The target is Plasmid stabilization system protein: MDRYTVNTPQTIFDQIKSIKNYIQDVLLSPDAALKTSQLLLEGIKSLQTFPERGFDADEKVGRQISKQYKTFGIVIANRKYLLFYNINTEDKIVNVTHLLPVKSDYAKLFL
The starting binder is a nanobody, numbered sequentially along its chain: QVQLVESGGGLVQPGRSLRLSCAASGYTISSSSSAWYRQAPGKQRELVASINIYGKIGYADSVKGRFTISRDNGKNTVYLQMNSLKPEDTAVYYCNVDGGAYWGQGTQVTVSS

Computed backbone of the complex, before any changes:
Amino acid sequence: MDRYTVNTPQTIFDQIKSIKNYIQDVLLSPDAALKTSQLLLEGIKSLQTFPERGFDADEKVGRQISKQYKTFGIVIANRKYLLFYNINTEDKIVNVTHLLPVKSDYAKLFL
Amino acid sequence: QVQLVESGGGLVQPGRSLRLSCAASGYTISSSSSAWYRQAPGKQRELVASINIYGKIGYADSVKGRFTISRDNGKNTVYLQMNSLKPEDTAVYYCNVDGGAYWGQGTQVTVSS
């Protein structure tokens, strides 16, 4: 099984921090906030192995998300979030591109 | 409503074989990826095998050469053929589809002399 380097933009880590802070400070659930942030980070790390297991995100949103790359997706953090990414198979790099709530109108982001 | 039902687990002796099935309803297996995971007591759930929409297959190193994932689109079912079973393969086996969007409830596999 090939092992990939997972490139994750700072904006994704900022999103995770915002999700954690919302659960902790608005929902007043610090244990759930910690658990959710851990699950999100674990989900990103899971792309180190066989990232091609993801669904076809371009098909799911109904258009090509990137003009250059096929976009894949997985469902993480107890099925609450989608993680979109593309794969450079030759260099064994996964590029994380989006972290999206499953229960959102996320396809609108790509119109 | 999407349902995934695993079957084929059981108690077997080391060196024997089992075939797990994951039958889907409310979801077309050929339209996305399928995977098998397992979880032993006190351990984290781990990816065992996966097959994507294009037929690309991946295996965990611990099962490579012994386990085979396949699917039958006509029966809407994903299989895991498990040969040369070892006590270390003892776990609850779960199937999922669509990159982890839907999961079955699991089937127990116990390998013991």
All structures and binding effects described here are inferred by computation; none was observed in an experiment.

### Variant 1: p.Ser33Tyr

The first replacement, p.Ser33Tyr, fell in CDR1 of the starting design, the first incumbent. There the binder's Ser33 used its side chain to hydrogen-bond to the backbone of the target's Arg53, and it also rested against that residue. Tyrosine keeps a hydroxyl but adds a large aromatic ring.

The modelled interface deteriorated severely, and the starting design remained the incumbent. The model no longer placed the binder with any confidence, so no new contacts can be read. A likely reason is size: the ring probably needed more room than the serine had occupied.

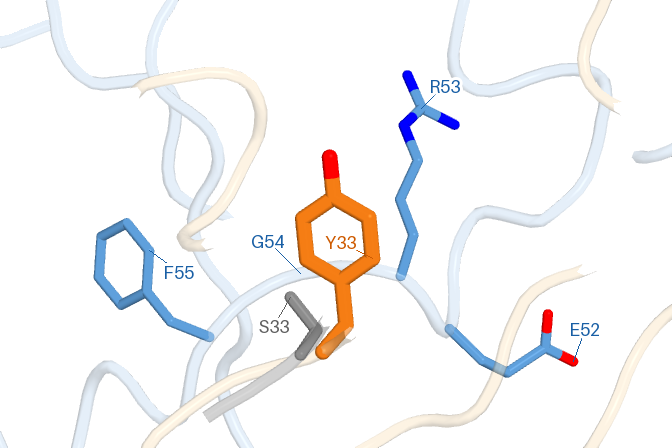
Close-up of p.Ser33Tyr, with the old side chain in gray, the new one in orange and the target's Glu52, Arg53, Gly54 and Phe55 in blue. Only one of the repeated predictions is pictured each time, with dashes for its possible hydrogen bonds; some don't hold up in repeat predictions, and the text doesn't count them.

### Variant 2: p.Asp98Thr

The next replacement, p.Asp98Thr, was in CDR3. In the incumbent, the binder's Asp98 formed a salt bridge with the target's Lys60 and lay against the target's Phe55. Threonine is similar in bulk and still polar, but it carries no charge.

By the score this variant was far inferior, and it was not carried forward. The predicted pose lost its reliability, leaving no trustworthy contacts for Thr98. The loss of the negative charge that had paired with Lys60 probably contributed.

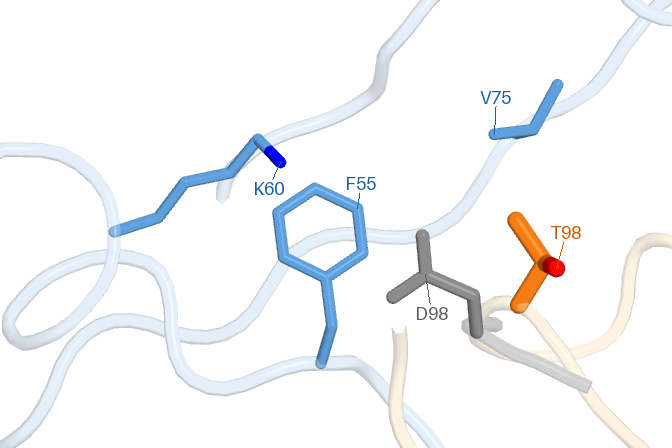
Close-up of p.Asp98Thr with the target's Phe55, Lys60 and Val75.

### Variant 3: p.Ser33Pro

Position 33 was changed once more, this time by p.Ser33Pro. The incumbent still had the original Ser33, with its hydrogen bond to the backbone of the target's Arg53 and its contact with the same residue. Proline has no hydroxyl to offer, but it is far smaller than tyrosine.

The score hardly moved, and the starting design stayed in place. Pro33 touched the target's Arg53, Gly54 and Phe55, while the binder's Asp98 lost its contact with Phe55. The broader nonpolar contact may have roughly offset the missing hydrogen bond.

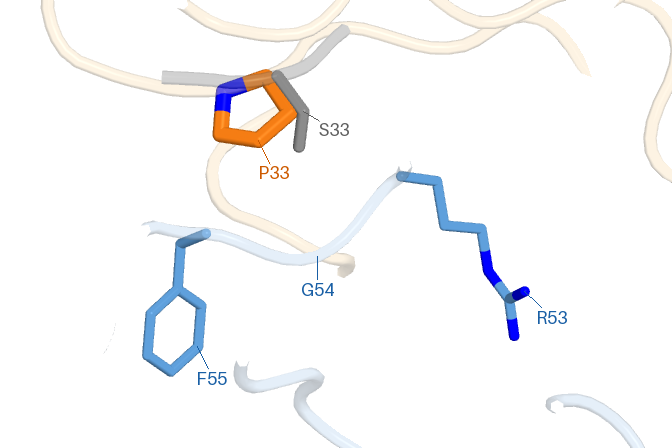
Close-up of p.Ser33Pro with the target's Arg53, Gly54 and Phe55.

### Variant 4: p.Ser50Tyr

In CDR2, p.Ser50Tyr exchanged a small side chain for a large aromatic one. The incumbent's Ser50 had only grazed the target's Phe50 and Arg53, so it contributed little direct contact.

This variant was predicted to bind far better, and it became the new incumbent. Tyr50 covered the target's Phe50, Glu52 and Arg53. Nearby, the binder's Ile53 gained contact with the target's Phe55 and Phe72. Asn52 now lay against Glu52 but gave up its hydrogen bond to that residue's backbone, while Ser33 and Lys56 lost their packing on Arg53 and Glu52 respectively. The gain plausibly came from the aromatic surface that tyrosine brought to a spot where serine had been too small to reach much.

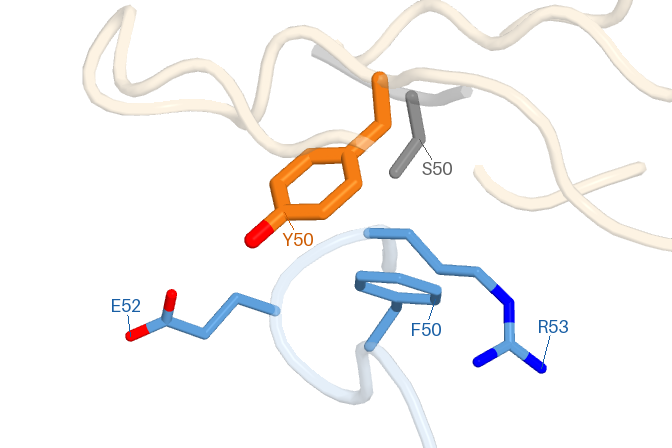
Close-up of p.Ser50Tyr with the target's Phe50, Glu52 and Arg53.

### Variant 5: p.Ser31Asp

The replacement p.Ser31Asp returned to CDR1, now in the background containing Tyr50. The incumbent's Ser31 sat at the margin of the interface, in slight contact with the target's Glu59. Aspartate is only a little larger but brings a negative charge.

The modelled interface deteriorated, so the incumbent was kept. Asp31 made no more contact than serine had, again just brushing Glu59. Placing a negative charge near another one may have been unfavorable, although so slight a contact makes this a tentative explanation.

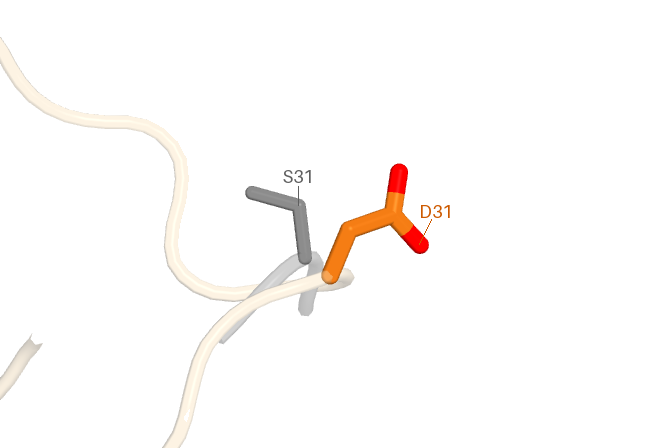
Close-up of p.Ser31Asp, with no target residue close enough to be drawn.

### Variant 6: p.Ser31Phe

At the same position, p.Ser31Phe tried a large hydrophobic side chain instead of a charged one. The residue it replaced was still Ser31, with its slight contact to the target's Glu59.

This variant was also inferior by the score, and the incumbent did not change. Phe31 found no lasting contact with the target. A bulky nonpolar group that gains no partner offers little benefit, which is probably part of the reason.

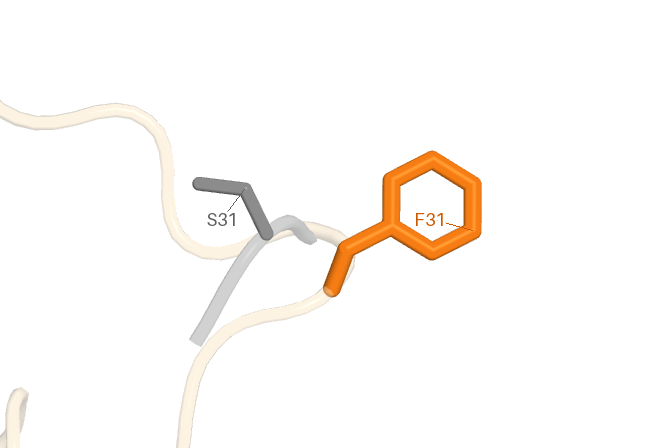
Close-up of p.Ser31Phe, with no target residue close enough to be drawn.

### Variant 7: p.Gly99Ala

In CDR3, p.Gly99Ala added a single methyl group. The incumbent's Gly99 had no side chain to offer, but its backbone hydrogen-bonded to the backbone of the target's Val75.

Small as the change was, the variant was predicted to bind far worse and was set aside. The model could not settle on a dependable pose, so the fate of the backbone hydrogen bond is unclear. One inference is that space beside this glycine was too tight even for a methyl group.

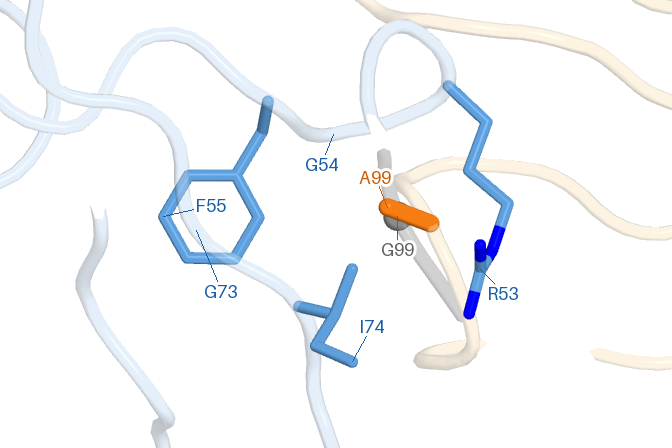
Close-up of p.Gly99Ala with the target's Arg53, Gly54, Phe55, Gly73 and Ile74.

### Variant 8: p.Gly99Phe

A much larger side chain came next at the same place: p.Gly99Phe. The residue being replaced was again Gly99, joined to the target's Val75 through a hydrogen bond between the two backbones.

The modelled interface deteriorated drastically, and the incumbent held. As no pose could be trusted, Phe99 cannot be credited with any contact. Its bulk is the likeliest problem.

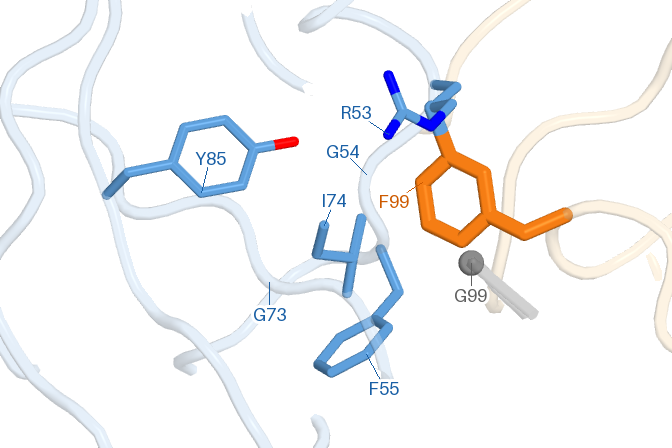
Close-up of p.Gly99Phe with the target's Arg53, Gly54, Phe55, Gly73, Ile74 and Tyr85.

### Variant 9: p.Gly100Tyr

One position further along CDR3, p.Gly100Tyr put an aromatic side chain in place of another glycine. In the incumbent, Gly100 came just close enough to graze the target's Val75 and Arg79.

The score was far poorer, and the variant was dropped. Its predicted placement was too uncertain to show what Tyr100 might touch. Tyrosine's size probably made it hard to fit where a glycine had already been near the target.

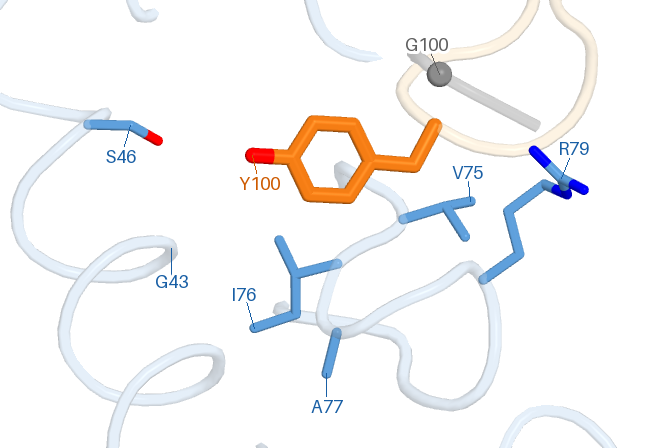
Close-up of p.Gly100Tyr, laid onto the earlier design's pose, with the target's Gly43, Ser46, Val75, Ile76, Ala77 and Arg79.

### Variant 10: p.Tyr50Lys

The replacement p.Tyr50Lys tested the tyrosine introduced earlier in CDR2. In the incumbent, Tyr50 lay across the target's Phe50, Glu52 and Arg53. Lysine is long too, but it is flexible and positively charged, with no aromatic ring.

This variant was predicted to bind much worse, and Tyr50 was retained. No reliable pose emerged. Lysine could in principle attract Glu52, but it would also repel Arg53, and it cannot replace the aromatic surface that had covered Phe50. The loss of that surface is a reasonable explanation.

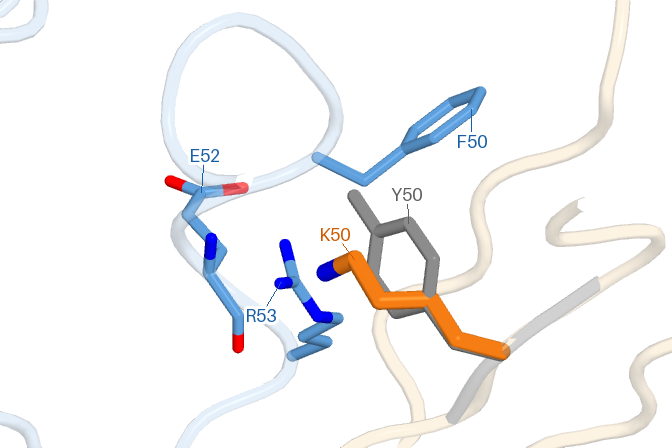
Close-up of p.Tyr50Lys, laid onto the earlier design's pose, with the target's Phe50, Glu52 and Arg53.

### Variant 11: p.Gly58Glu

Late in CDR2, p.Gly58Glu replaced a residue with no lasting contact to the target. Glutamate adds both length and a negative charge, in a region where the target presents Phe50 and Glu52.

The modelled interface improved, and this variant became the incumbent. Glu58 reached the target's Phe50, but it also brought its charge close to that of Glu52, and the binder's Asn52 lost its packing on Glu52. The new contact with Phe50 may have helped; still, these mixed changes do not fully account for the gain.

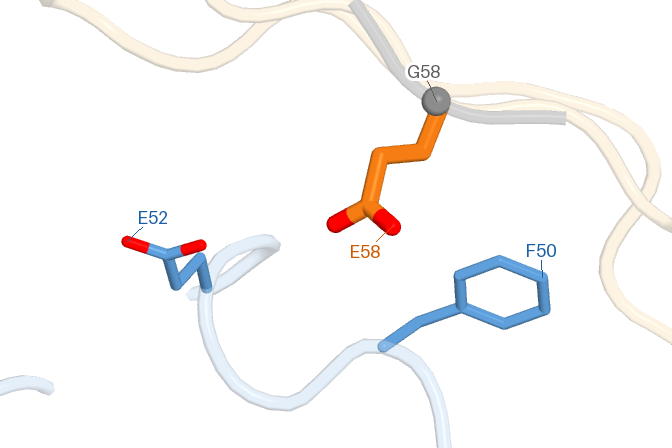
Close-up of p.Gly58Glu with the target's Phe50 and Glu52.

### Variant 12: p.Asp98Ser

CDR3 was revisited with p.Asp98Ser. The incumbent's Asp98 held a salt bridge to the target's Lys60. Serine is smaller, polar and uncharged.

By the score the variant was far inferior, and Asp98 stayed. Ser98 only skimmed the target's Phe55 and Val75, and the salt bridge was gone. Losing this charge pairing, with little contact in return, is the probable cause.

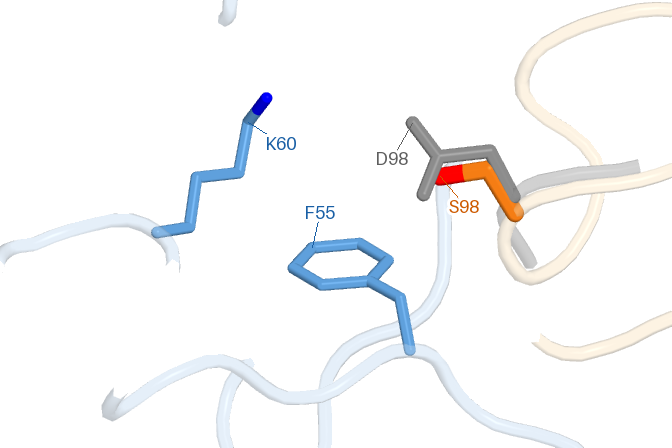
Close-up of p.Asp98Ser with the target's Phe55 and Lys60.

### Variant 13: p.Ile53Trp

The replacement p.Ile53Trp enlarged a hydrophobic side chain in CDR2. The incumbent's Ile53 lay against the target's Asp56. Tryptophan offers a much broader aromatic surface and can also form a hydrogen bond.

This variant was predicted to bind better and took over as the incumbent. Trp53 spread over the target's Gly54, Phe55, Asp56, Lys70 and Phe72, and hydrogen-bonded to Asp56. Elsewhere, the binder's Tyr54 gained a hydrogen bond to Glu52, and Ser33 shifted its hydrogen bond from the backbone of Arg53 to that of Gly54. The larger aromatic surface probably accounts for much of the improvement.

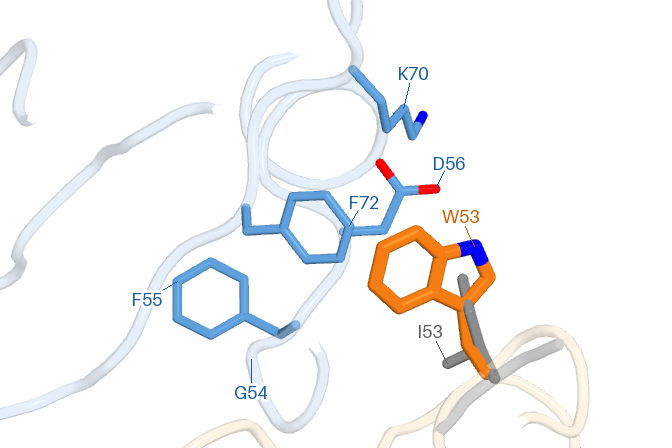
Close-up of p.Ile53Trp with the target's Gly54, Phe55, Asp56, Lys70 and Phe72.

### Variant 14: p.Gly99Leu

With Trp53 now in the background, p.Gly99Leu placed a branched hydrophobic side chain in CDR3. Gly99 still shared its backbone-to-backbone hydrogen bond with the target's Val75.

The modelled interface deteriorated greatly, so the incumbent was unchanged. Leu99 gave no pose firm enough to interpret. As with the other side chains tried here, crowding is the simplest inference.

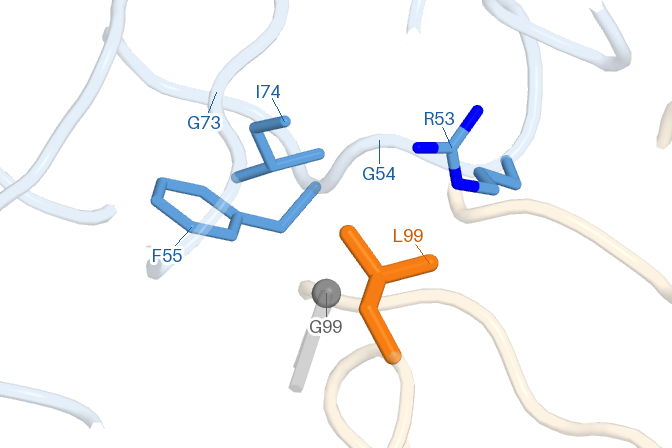
Close-up of p.Gly99Leu with the target's Arg53, Gly54, Phe55, Gly73 and Ile74.

### Variant 15: p.Glu58Pro

The replacement p.Glu58Pro acted on the glutamate acquired earlier in CDR2. The incumbent's Glu58 touched the target's Phe50 while sitting near the like-charged Glu52. Proline removes the charge and is more rigid.

The variant was predicted to bind far worse, and Glu58 was kept. Yet Pro58 still touched Phe50, and the binder's Ser33 regained a hydrogen bond to the backbone of Arg53. The listed contacts therefore do not explain the size of the drop.

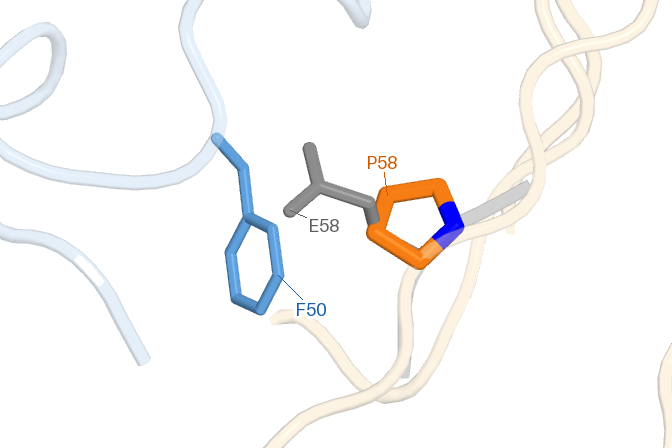
Close-up of p.Glu58Pro with the target's Phe50.

### Variant 16: p.Tyr50Glu

At position 50, p.Tyr50Glu exchanged the aromatic side chain for an acidic one. In the incumbent, Tyr50 covered the target's Phe50, Glu52 and Arg53.

The score fell far below the incumbent's, and the replacement was rejected. The predicted pose was not dependable. Glutamate lacks the ring that had covered Phe50, and its charge would be unwelcome near Glu52; either could have contributed.

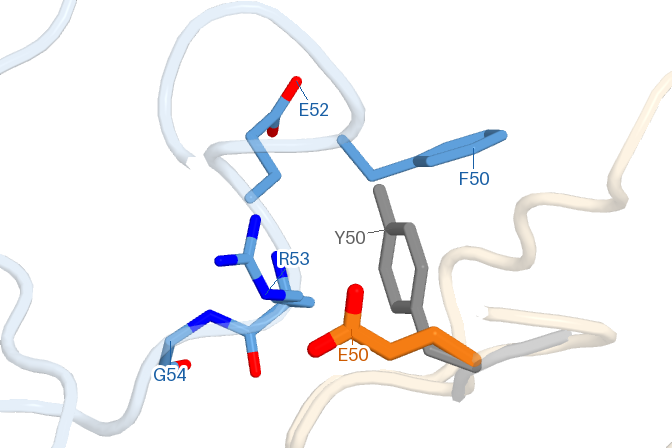
Close-up of p.Tyr50Glu, laid onto the earlier design's pose, with the target's Phe50, Glu52, Arg53 and Gly54.

### Variant 17: p.Glu58Tyr

Another replacement at position 58, p.Glu58Tyr, put a large aromatic group where the incumbent's Glu58 touched the target's Phe50 and lay near Glu52.

The modelled interface became far worse, and Glu58 again remained. Tyr58 kept the contact with Phe50, and small gains appeared elsewhere: Ser31 against Glu59, Ala101 against Val75, and a hydrogen bond from Ser33 to the backbone of Arg53. However, the binder's Asp61 lost both its packing on the target's Met1 and its hydrogen bond to that residue's backbone. That loss may have contributed, but it seems a limited explanation for so large a decline.

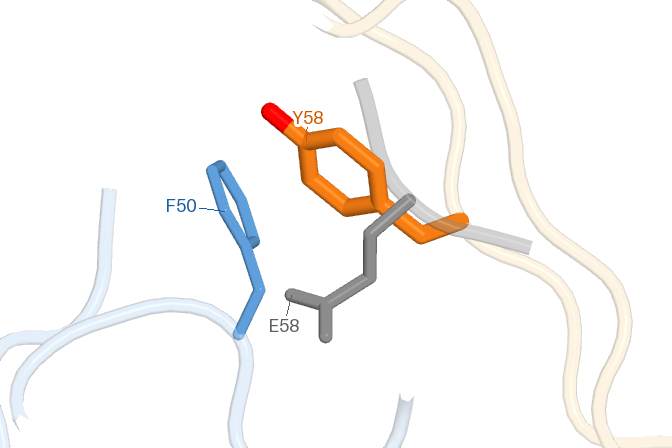
Close-up of p.Glu58Tyr with the target's Phe50.

### Variant 18: p.Tyr59Phe

The replacement p.Tyr59Phe removed only a hydroxyl group. The incumbent's Tyr59, in CDR2, made marginal contact with the target's Phe50.

The predicted binding was essentially level, and the incumbent stayed. Phe59 made the same marginal contact. The hydroxyl had no listed role at the interface, which fits the absence of a clear effect.

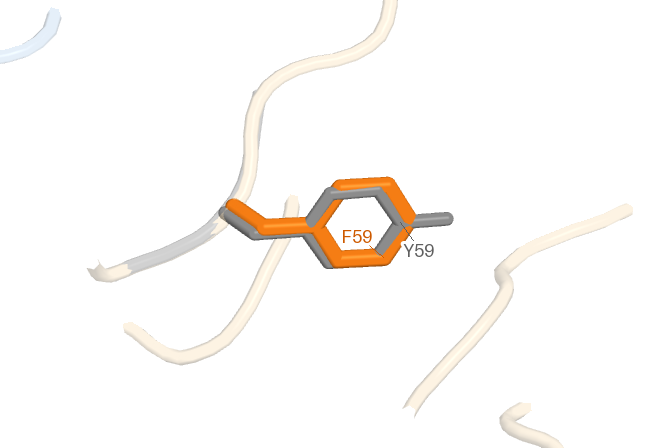
Close-up of p.Tyr59Phe, with no target residue close enough to be drawn.

### The final design and what the target favors

The overall best design was the incumbent from p.Ile53Trp, which combined p.Ser50Tyr + p.Ile53Trp + p.Gly58Glu and was predicted to bind far better than the start: QVQLVESGGGLVQPGRSLRLSCAASGYTISSSSSAWYRQAPGKQRELVAYINWYGKIEYADSVKGRFTISRDNGKNTVYLQMNSLKPEDTAVYYCNVDGGAYWGQGTQVTVSS

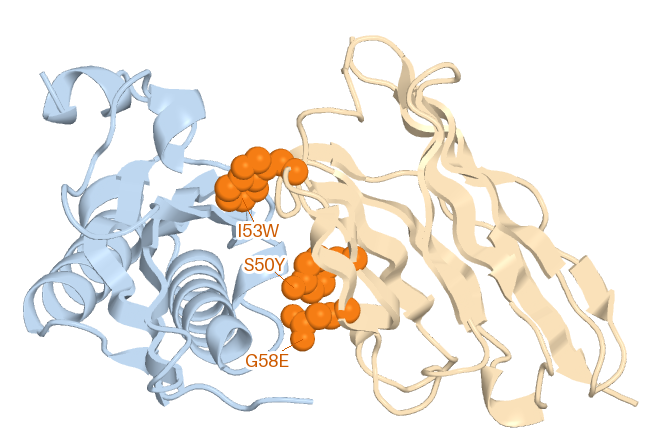
The whole final complex, with the target in pale blue, the binder in pale orange and the side chains that differ from the start as orange spheres.

The predictions favor a binder that lays broad aromatic side chains from CDR2 over the target's exposed patch. Position 50 wants tyrosine, to cover Phe50, Glu52 and Arg53; serine was too small, and both lysine and glutamate scored far worse. Position 53 favors tryptophan over isoleucine, for its reach across Gly54, Phe55, Asp56, Lys70 and Phe72.

Position 58 favors glutamate over glycine, proline and tyrosine, though the contacts leave the reason open. In CDR3, position 98 appears to need a negative charge facing Lys60, since neither threonine nor serine could stand in for aspartate. Positions 99 and 100 are best left as glycine: every side chain tried there was strongly unfavorable, even a methyl group at 99.

In CDR1, position 33 calls for something compact. Serine and proline scored alike, while tyrosine did not suit. Position 31 is better left as serine than made acidic or bulky and hydrophobic. Position 59 tolerates either tyrosine or phenylalanine. The contacts of Lys56 with Glu52 and of Asp61 with Met1 also belong to the final modelled interface, but neither residue was varied, so their importance remains untested.